User: The target is the Orn/Lys/Arg decarboxylase, N-terminal domain protein from Limosilactobacillus.

Target sequence: MAKLKIATTDDAKQYFTTNRKLVDVHDTDFVDVSAVVIDEDDIDVLEAVRKTEFGIPVFIETKNPDAVDAKILSQIYQLIDTNDKYDQNLVNRSIDHAATKYESKILPPFFKELQSYVRDLLVRNI

Starting binder: QSNEELAAEFLKLILEIKRSDSLKERKRLYRRYLKFGNENLDAILEVFSDMAENDPEALEKIRRKIYN

Predicted structure:
């Protein structure tokens, strides 16, 4: 069975590799996409993804992880810190794992419950 | 580290976020939570799946601890 595509940008794709096909975030309706990898300049893409497909894991690449807004953090799978602690193998594995889990749609109910709870904790009193 | 120890550390990070006093601290702990979860995702999912199937009372005790 063919793997779904990763939606990304010319800038963001420099920081990861994959065996999945790539599509530009502006050239897709996300129907055949299992993960999105963008940088902080493309945060408007997050809104587009959530309007079309809820649950697609979104990764945001940043050199300044402390500056990312908590409401953005609560909507994404992971930040990719592209500073001096960058580990491409770990990033590639994380993206592949998230995409595979999305394709299978098999997460334990308790894990999903915890994810929702932690997102709510992050944005409380904002 | 065993799968159970990794899952316990994951839950500990959640409790630290719950107890945090500031948005800056919550954001820092949230990033650690995401990093740790992604690095150890298979181990954590295996523990929760096994617990749900074979020891649901243990899972309920965890739920009470987290939400209390």
């Amino acid at each position: 069975m063919a793997k779904l595509k990763i939606a990304t940008t010319d800038d963001a794709k420099q920081y990861f590799t994959t065996n999945r096909k790539l599509v530009d975030v502006h050239d897709t309706d996300f129907v055949d996409v299992s993960a999105v990898v963008i940088d902080e300049d493309d945060i408007d893409v997050l809104e587009a993804v959530r309007k079309t497909e809820f649950g697609i894991p979104v990764f945001i690449e940043t050199k300044n992880p402390d500056a990312v807004d908590a409401k953005i953090l609560s909507q994404i799978y992971q930040l990719i810190d592209t500073n001096d602690k960058y580990d491409q193998n770990l990033v590639n594995r994380s993206i592949d794992h998230a995409a595979t889990k999305y394709e299978s749609k098999i997460l334990p109910p308790f894990f999903k419950e915890l994810q929702s709870y932690v997102r709510d904790l992050l944005v409380r009193n904002i | 580290q065993s799968n159970e120890e990794l899952a316990a550390e994951f839950l500990k990070l959640i409790l630290e976020i719950k107890r945090s006093d500031s948005l800056k601290e919550r954001k820092r702990l949230y990033r650690r939570y995401l990093k740790f979860g992604n690095e150890n995702l298979d181990a954590i999912l295996e523990v929760f799946s096994d617990m749900a199937e074979n020891d649901p009372e243990a899972l309920e005790k965890i739920r009470r601890k987290i939400y209390n």

All structures and effects on binding are computed, and none is measured.

The first candidate is Lys27Gln. The binder's lysine hydrogen-bonds to the backbone of target Asp66 and Val68 and touches Ala70 and Leu73. How does it fare?

Expert: It ranks worse than the parent sequence. Gln27 has no stable partner, and the binder shifts toward target Phe54. Glutamine may lack the reach and charge to hold those backbone carbonyls.

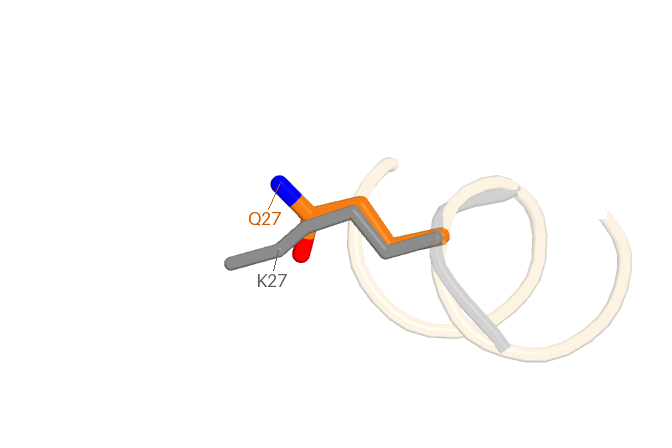
Lys27Gln, with the old binder overlaid on the new pose, the old side chain gray and the new orange; target residues, otherwise blue, are too distant to appear. These views use one predicted model apiece and draw its polar contacts as dashes; the text counts only contacts that most of the models share.

User: What about Lys18Leu? Lys18, in helix 1, rests on target Leu121, and its backbone hydrogen-bonds to Arg124.

Expert: This candidate ranks far worse and cannot be placed reliably on the target. Leucine could keep a backbone bond, so the loss probably involves lysine's charge or flexibility.

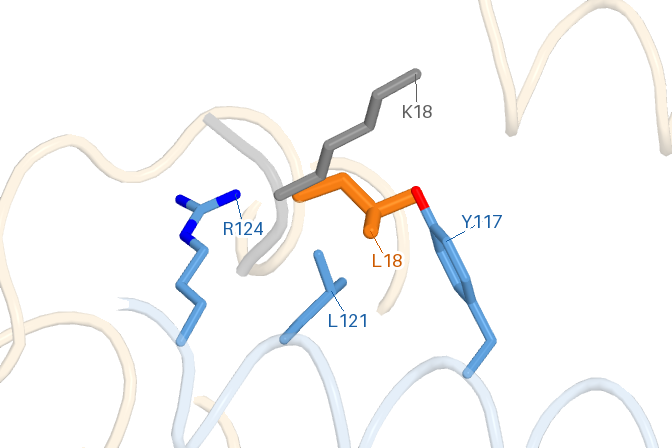
Lys18Leu overlaid on the parent pose, near target Tyr117, Leu121 and Arg124.

User: Arg31, in helix 2, forms a salt bridge with target Asp66 and lies against Pro65 and Leu79. What does Arg31Lys do?

Expert: The design ranks worse. Lys31 makes no lasting contact, the binder moves toward target Phe54, and binder Lys27 loses its bond to Asp66. Positive charge alone seems insufficient without arginine's longer reach and flat tip.

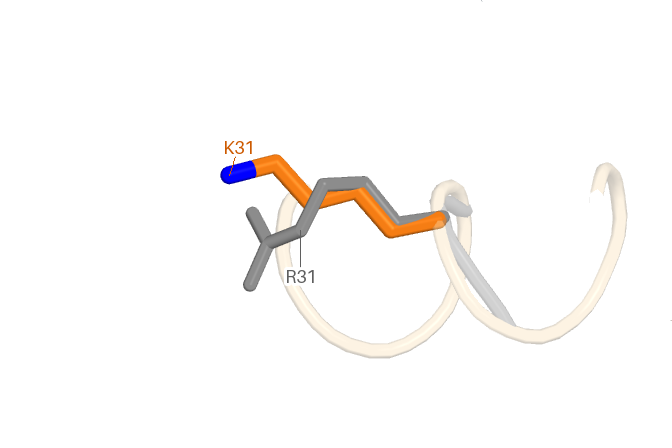
Arg31Lys, with the old binder overlaid on the new pose and no target residue close enough to draw.

User: And Leu59Lys, in helix 3, where leucine touches target Phe110?

Expert: It ranks far worse, with no dependable pose. A charged group probably suits the nonpolar packing around that ring poorly.

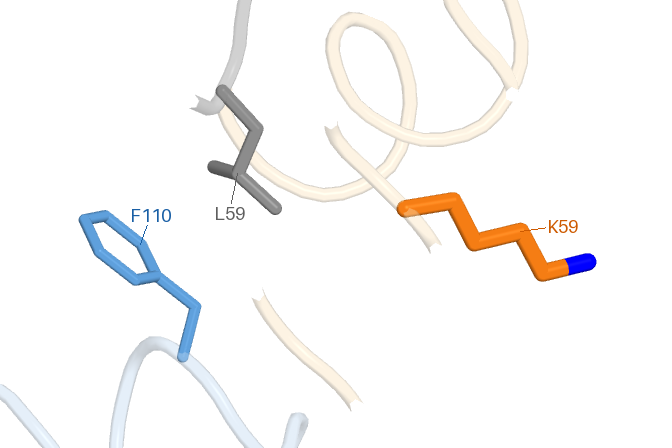
Leu59Lys overlaid on the parent pose beside target Phe110.

User: Phe48, in helix 2, sits against target Phe110, Phe111 and Leu114. How does Phe48Ser compare?

Expert: Serine ranks far worse, and the binder's placement becomes uncertain. A small polar side chain likely leaves a hole in this hydrophobic cluster.

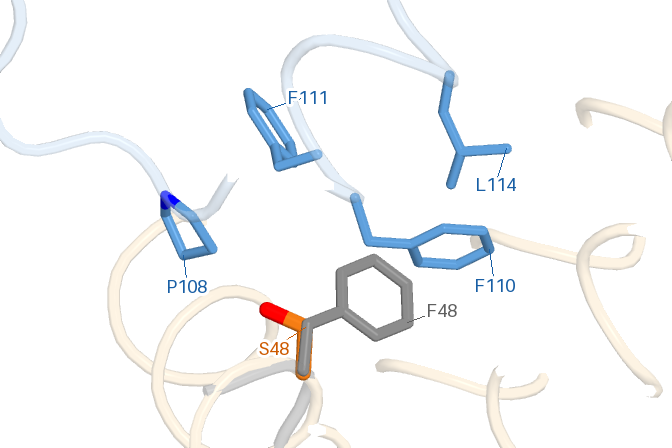
Phe48Ser overlaid on the parent pose among target Pro108, Phe110, Phe111 and Leu114.

User: Back at the lysine that meets target Leu121 and Arg124, what about Lys18Phe?

Expert: That ranks far worse too, and no clear pose emerges. An aromatic ring appears to be no substitute for a flexible, charged chain here.

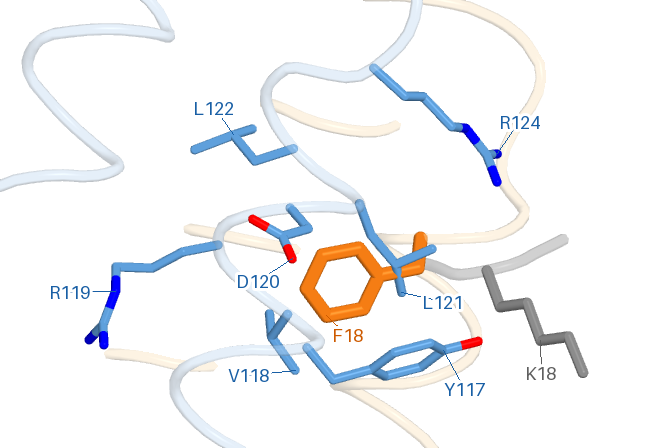
Lys18Phe overlaid on the parent pose, with target residues including Tyr117, Leu121 and Arg124.

User: Tyr67, in helix 3, hydrogen-bonds to target Glu113 and leans on it and Tyr117. What happens with Tyr67Met?

Expert: This candidate ranks far better and becomes the parent sequence. Met67 gives up the hydrogen bond but keeps both neighbors and also reaches target Phe110 and Leu114. Its flexible, nonpolar chain plausibly settles where the rigid ring cannot. Elsewhere, binder Tyr30 and Arg63 gain packing against target Arg119 and Glu113 respectively, while binder Ile14 loses touch with Tyr117.

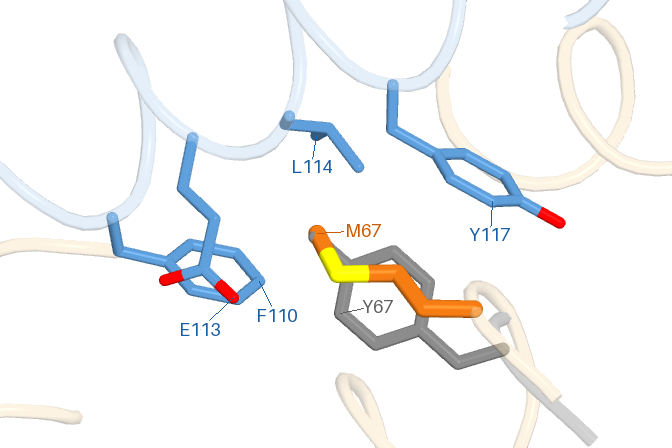
Tyr67Met with target Phe110, Glu113, Leu114 and Tyr117.

User: With Met67 in place, how does Lys18Trp do at the position beside target Leu121 and Arg124?

Expert: It ranks far worse. Trp18 still touches Leu121, but the bond to Arg124 disappears, as does the packing of binder Leu41 on target His97 and binder Ile66 on target Tyr117. Leucine, phenylalanine and tryptophan all remove the charge and add width, and either could be responsible.

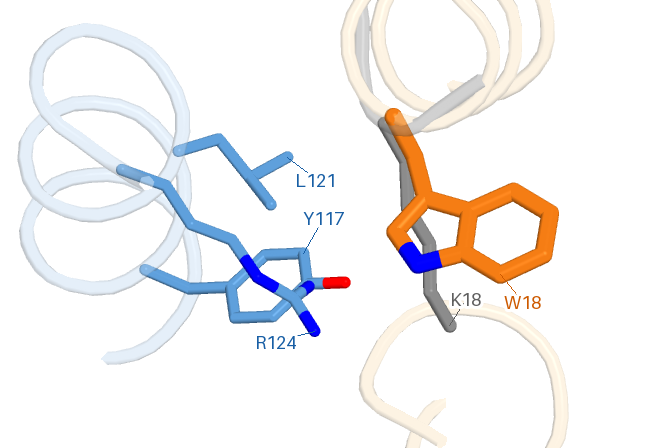
Lys18Trp, with the old binder overlaid on the new pose, near target Tyr117, Leu121 and Arg124.

User: Asp42, in helix 2, makes a salt bridge with target Lys101. What about Asp42Asn?

Expert: Asparagine ranks far worse, leaving the pose unresolved. Since the two side chains are similar in size, the negative charge is probably what matters.

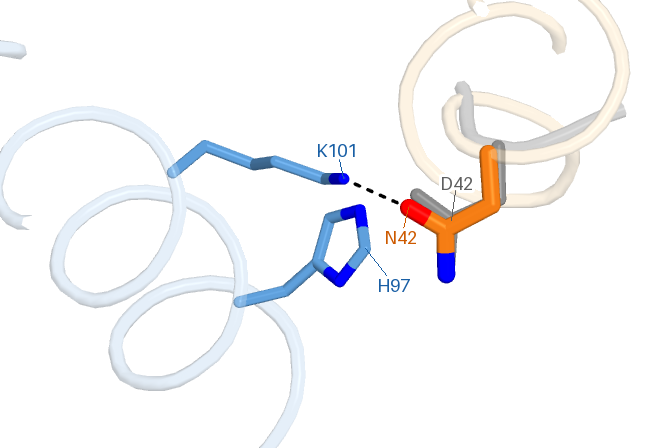
Asp42Asn with target His97 and Lys101.

User: And Tyr30Leu? This helix 2 tyrosine contacts target Leu73, Ser74, Val118, Arg119 and Leu122.

Expert: The replacement ranks far worse and yields no trustworthy placement. Tyrosine bridges two stretches of the target, a gap leucine is likely too short to span.

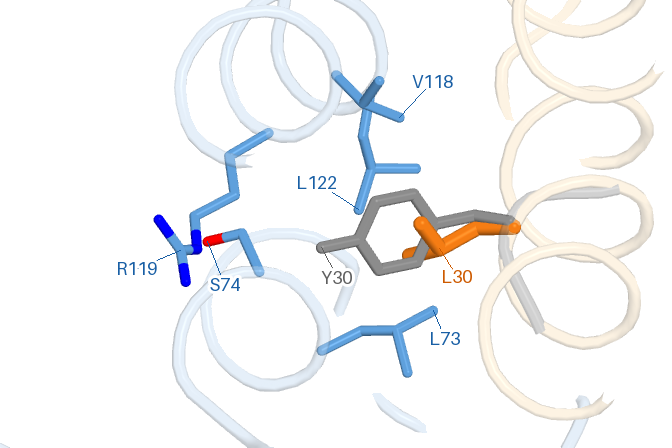
Tyr30Leu overlaid on the parent pose among target Leu73, Ser74, Val118, Arg119 and Leu122.

User: Binder Arg31 now touches target Leu73 as well as Pro65 and Leu79, and still pairs with Asp66. How does Arg31Met fare?

Expert: It ranks far worse. Met31 only grazes Leu73 and Leu79, and the salt bridge is gone. Taken with the lysine result, this suggests the site needs arginine's charge and shape together.

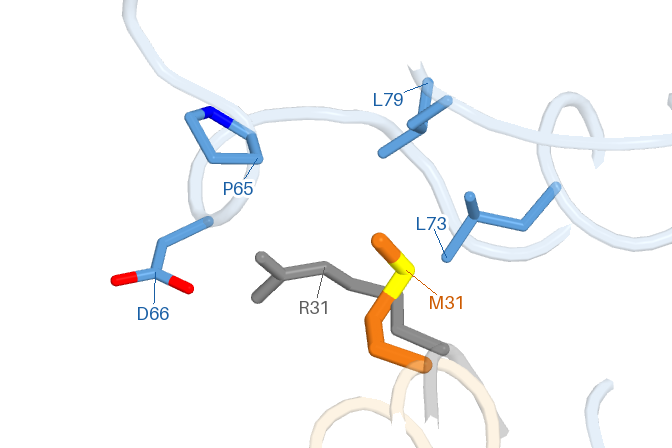
Arg31Met with target Pro65, Asp66, Leu73 and Leu79.

User: What about Ile14Phe, in helix 1, where isoleucine nestles against target Leu114 and Val118?

Expert: Phenylalanine ranks far worse, with no settled pose. The larger ring may crowd a space that isoleucine already fills.

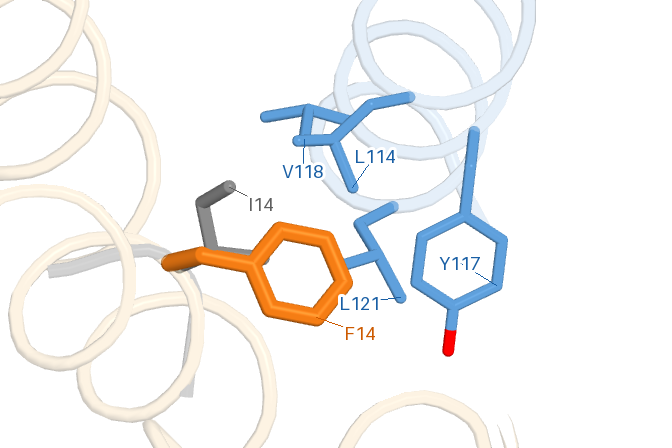
Ile14Phe overlaid on the parent pose near target Leu114, Tyr117, Val118 and Leu121.

User: Binder Met67 touches target Phe110, Glu113, Leu114 and Tyr117. What does Met67Phe do?

Expert: The candidate ranks worse, so methionine stays. Phe67 has the same neighbors, although binder Arg63 stops packing against target Glu113. The contacts explain little, but both aromatic residues trail methionine, which hints that flexibility helps.

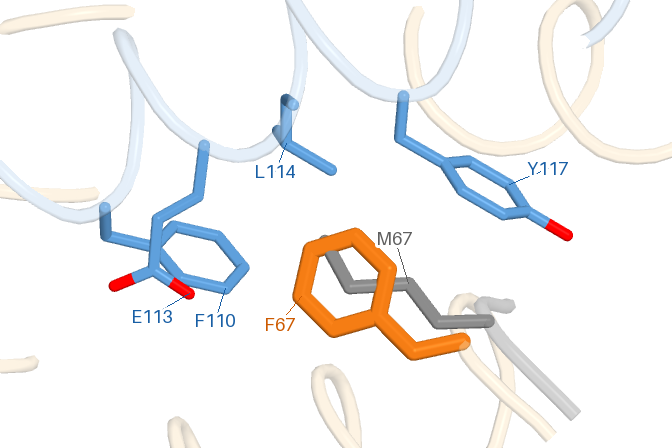
Met67Phe with target Phe110, Glu113, Leu114 and Tyr117.

User: Leu34, in helix 2, lies against target Gln78 in the parent sequence. And Leu34Met?

Expert: That ranks far worse. The binder shifts, with Met34 meeting target Arg50, Glu53 and Phe54, and binder Lys27 losing its hold on Asp66, Val68 and Ala70. The longer chain may favor another patch at the expense of those anchors.

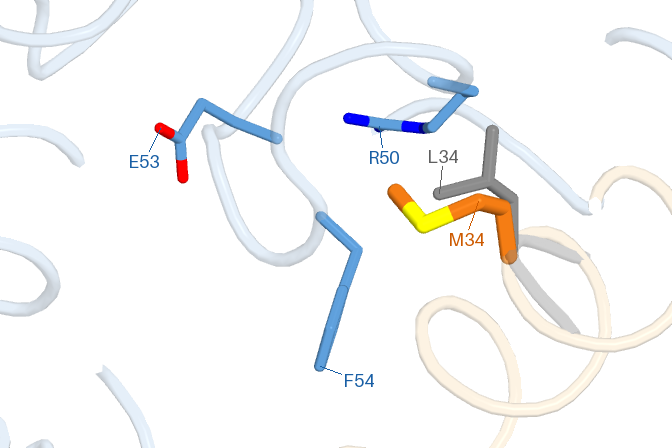
Leu34Met, with the old binder overlaid on the new pose, near target Arg50, Glu53 and Phe54.

User: Phe10, in helix 1, rests on target Phe111 and Leu114. How does Phe10Tyr compare?

Expert: It ranks better and joins Met67 in the parent sequence. Tyr10 keeps the same partners and shows no new hydrogen bond to the target, so the contacts do not explain the gain. The hydroxyl might suit a partly exposed edge.

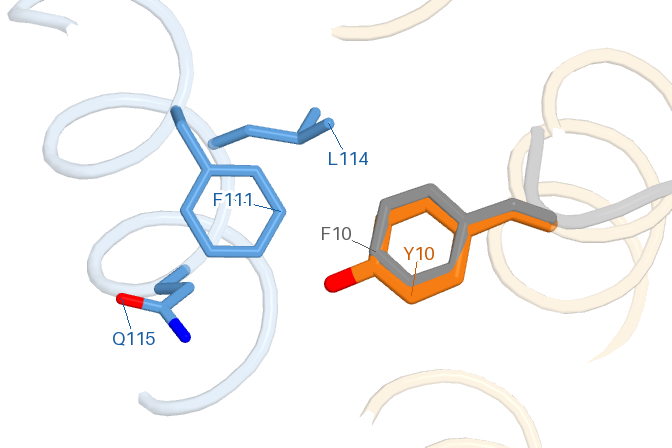
Phe10Tyr with target Phe111, Leu114 and Gln115.

User: What about Leu59Ala, at the leucine against target Phe110?

Expert: Alanine ranks worse. It still touches Phe110 but presumably covers less of the ring. Alongside the lysine result, this points to a need for nonpolar bulk.

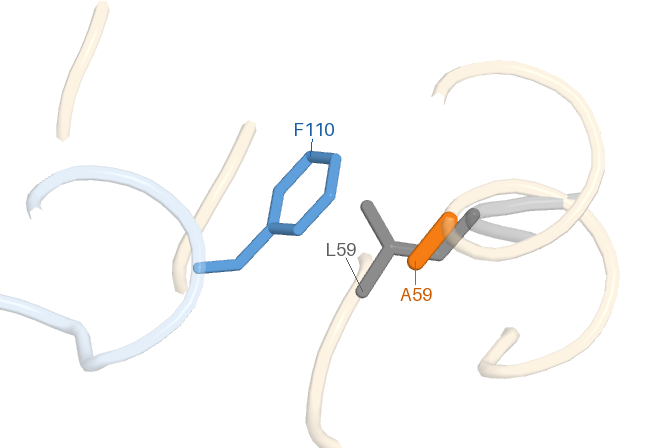
Leu59Ala beside target Phe110.

User: Arg26, in helix 2, hydrogen-bonds to the backbone of target Leu121 and Leu122 and leans on Leu122. What happens with Arg26Tyr?

Expert: The design ranks far worse, and its position on the target is uncertain. Arginine can donate hydrogen bonds to neighboring carbonyls at the end of a helix, an arrangement tyrosine probably cannot reproduce.

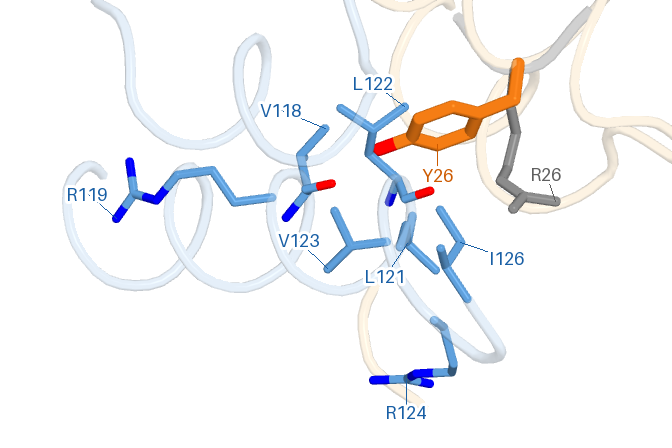
Arg26Tyr overlaid on the parent pose, with target residues including Leu121, Leu122 and Arg124.

User: Which design is best overall?

Expert: The one carrying Tyr67Met and Phe10Tyr, which ranks far better than the start and has a confidently predicted interface.

Final binder: QSNEELAAEYLKLILEIKRSDSLKERKRLYRRYLKFGNENLDAILEVFSDMAENDPEALEKIRRKIMN

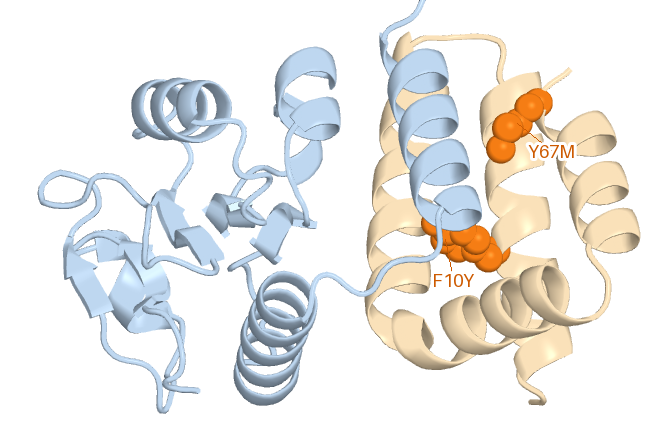
The final complex, with the target pale blue, the binder pale orange, and the side chains from Phe10Tyr and Tyr67Met as orange spheres.

User: What does this target want from a binder?

Expert: The predictions favor closely fitted hydrophobic cover over target Phe110, Phe111, Leu114 and Val118. On the binder, that means aromatic Phe48 and Tyr10, medium-sized aliphatic Ile14 and Leu59, and flexible Met67, with Tyr30 spanning from this region to target Leu73.

They also favor specific charged anchors around that core: binder Arg26 and Lys27 for the target's backbone, Arg31 for target Asp66, and Asp42 for target Lys101. Binder Lys18 is preferred over the hydrophobic residues tried, and Leu34 over methionine.

The changes to avoid, by these predictions, are neutralizing or reshaping the anchors, shrinking the core side chains or making them charged, and forcing a ring into position 14.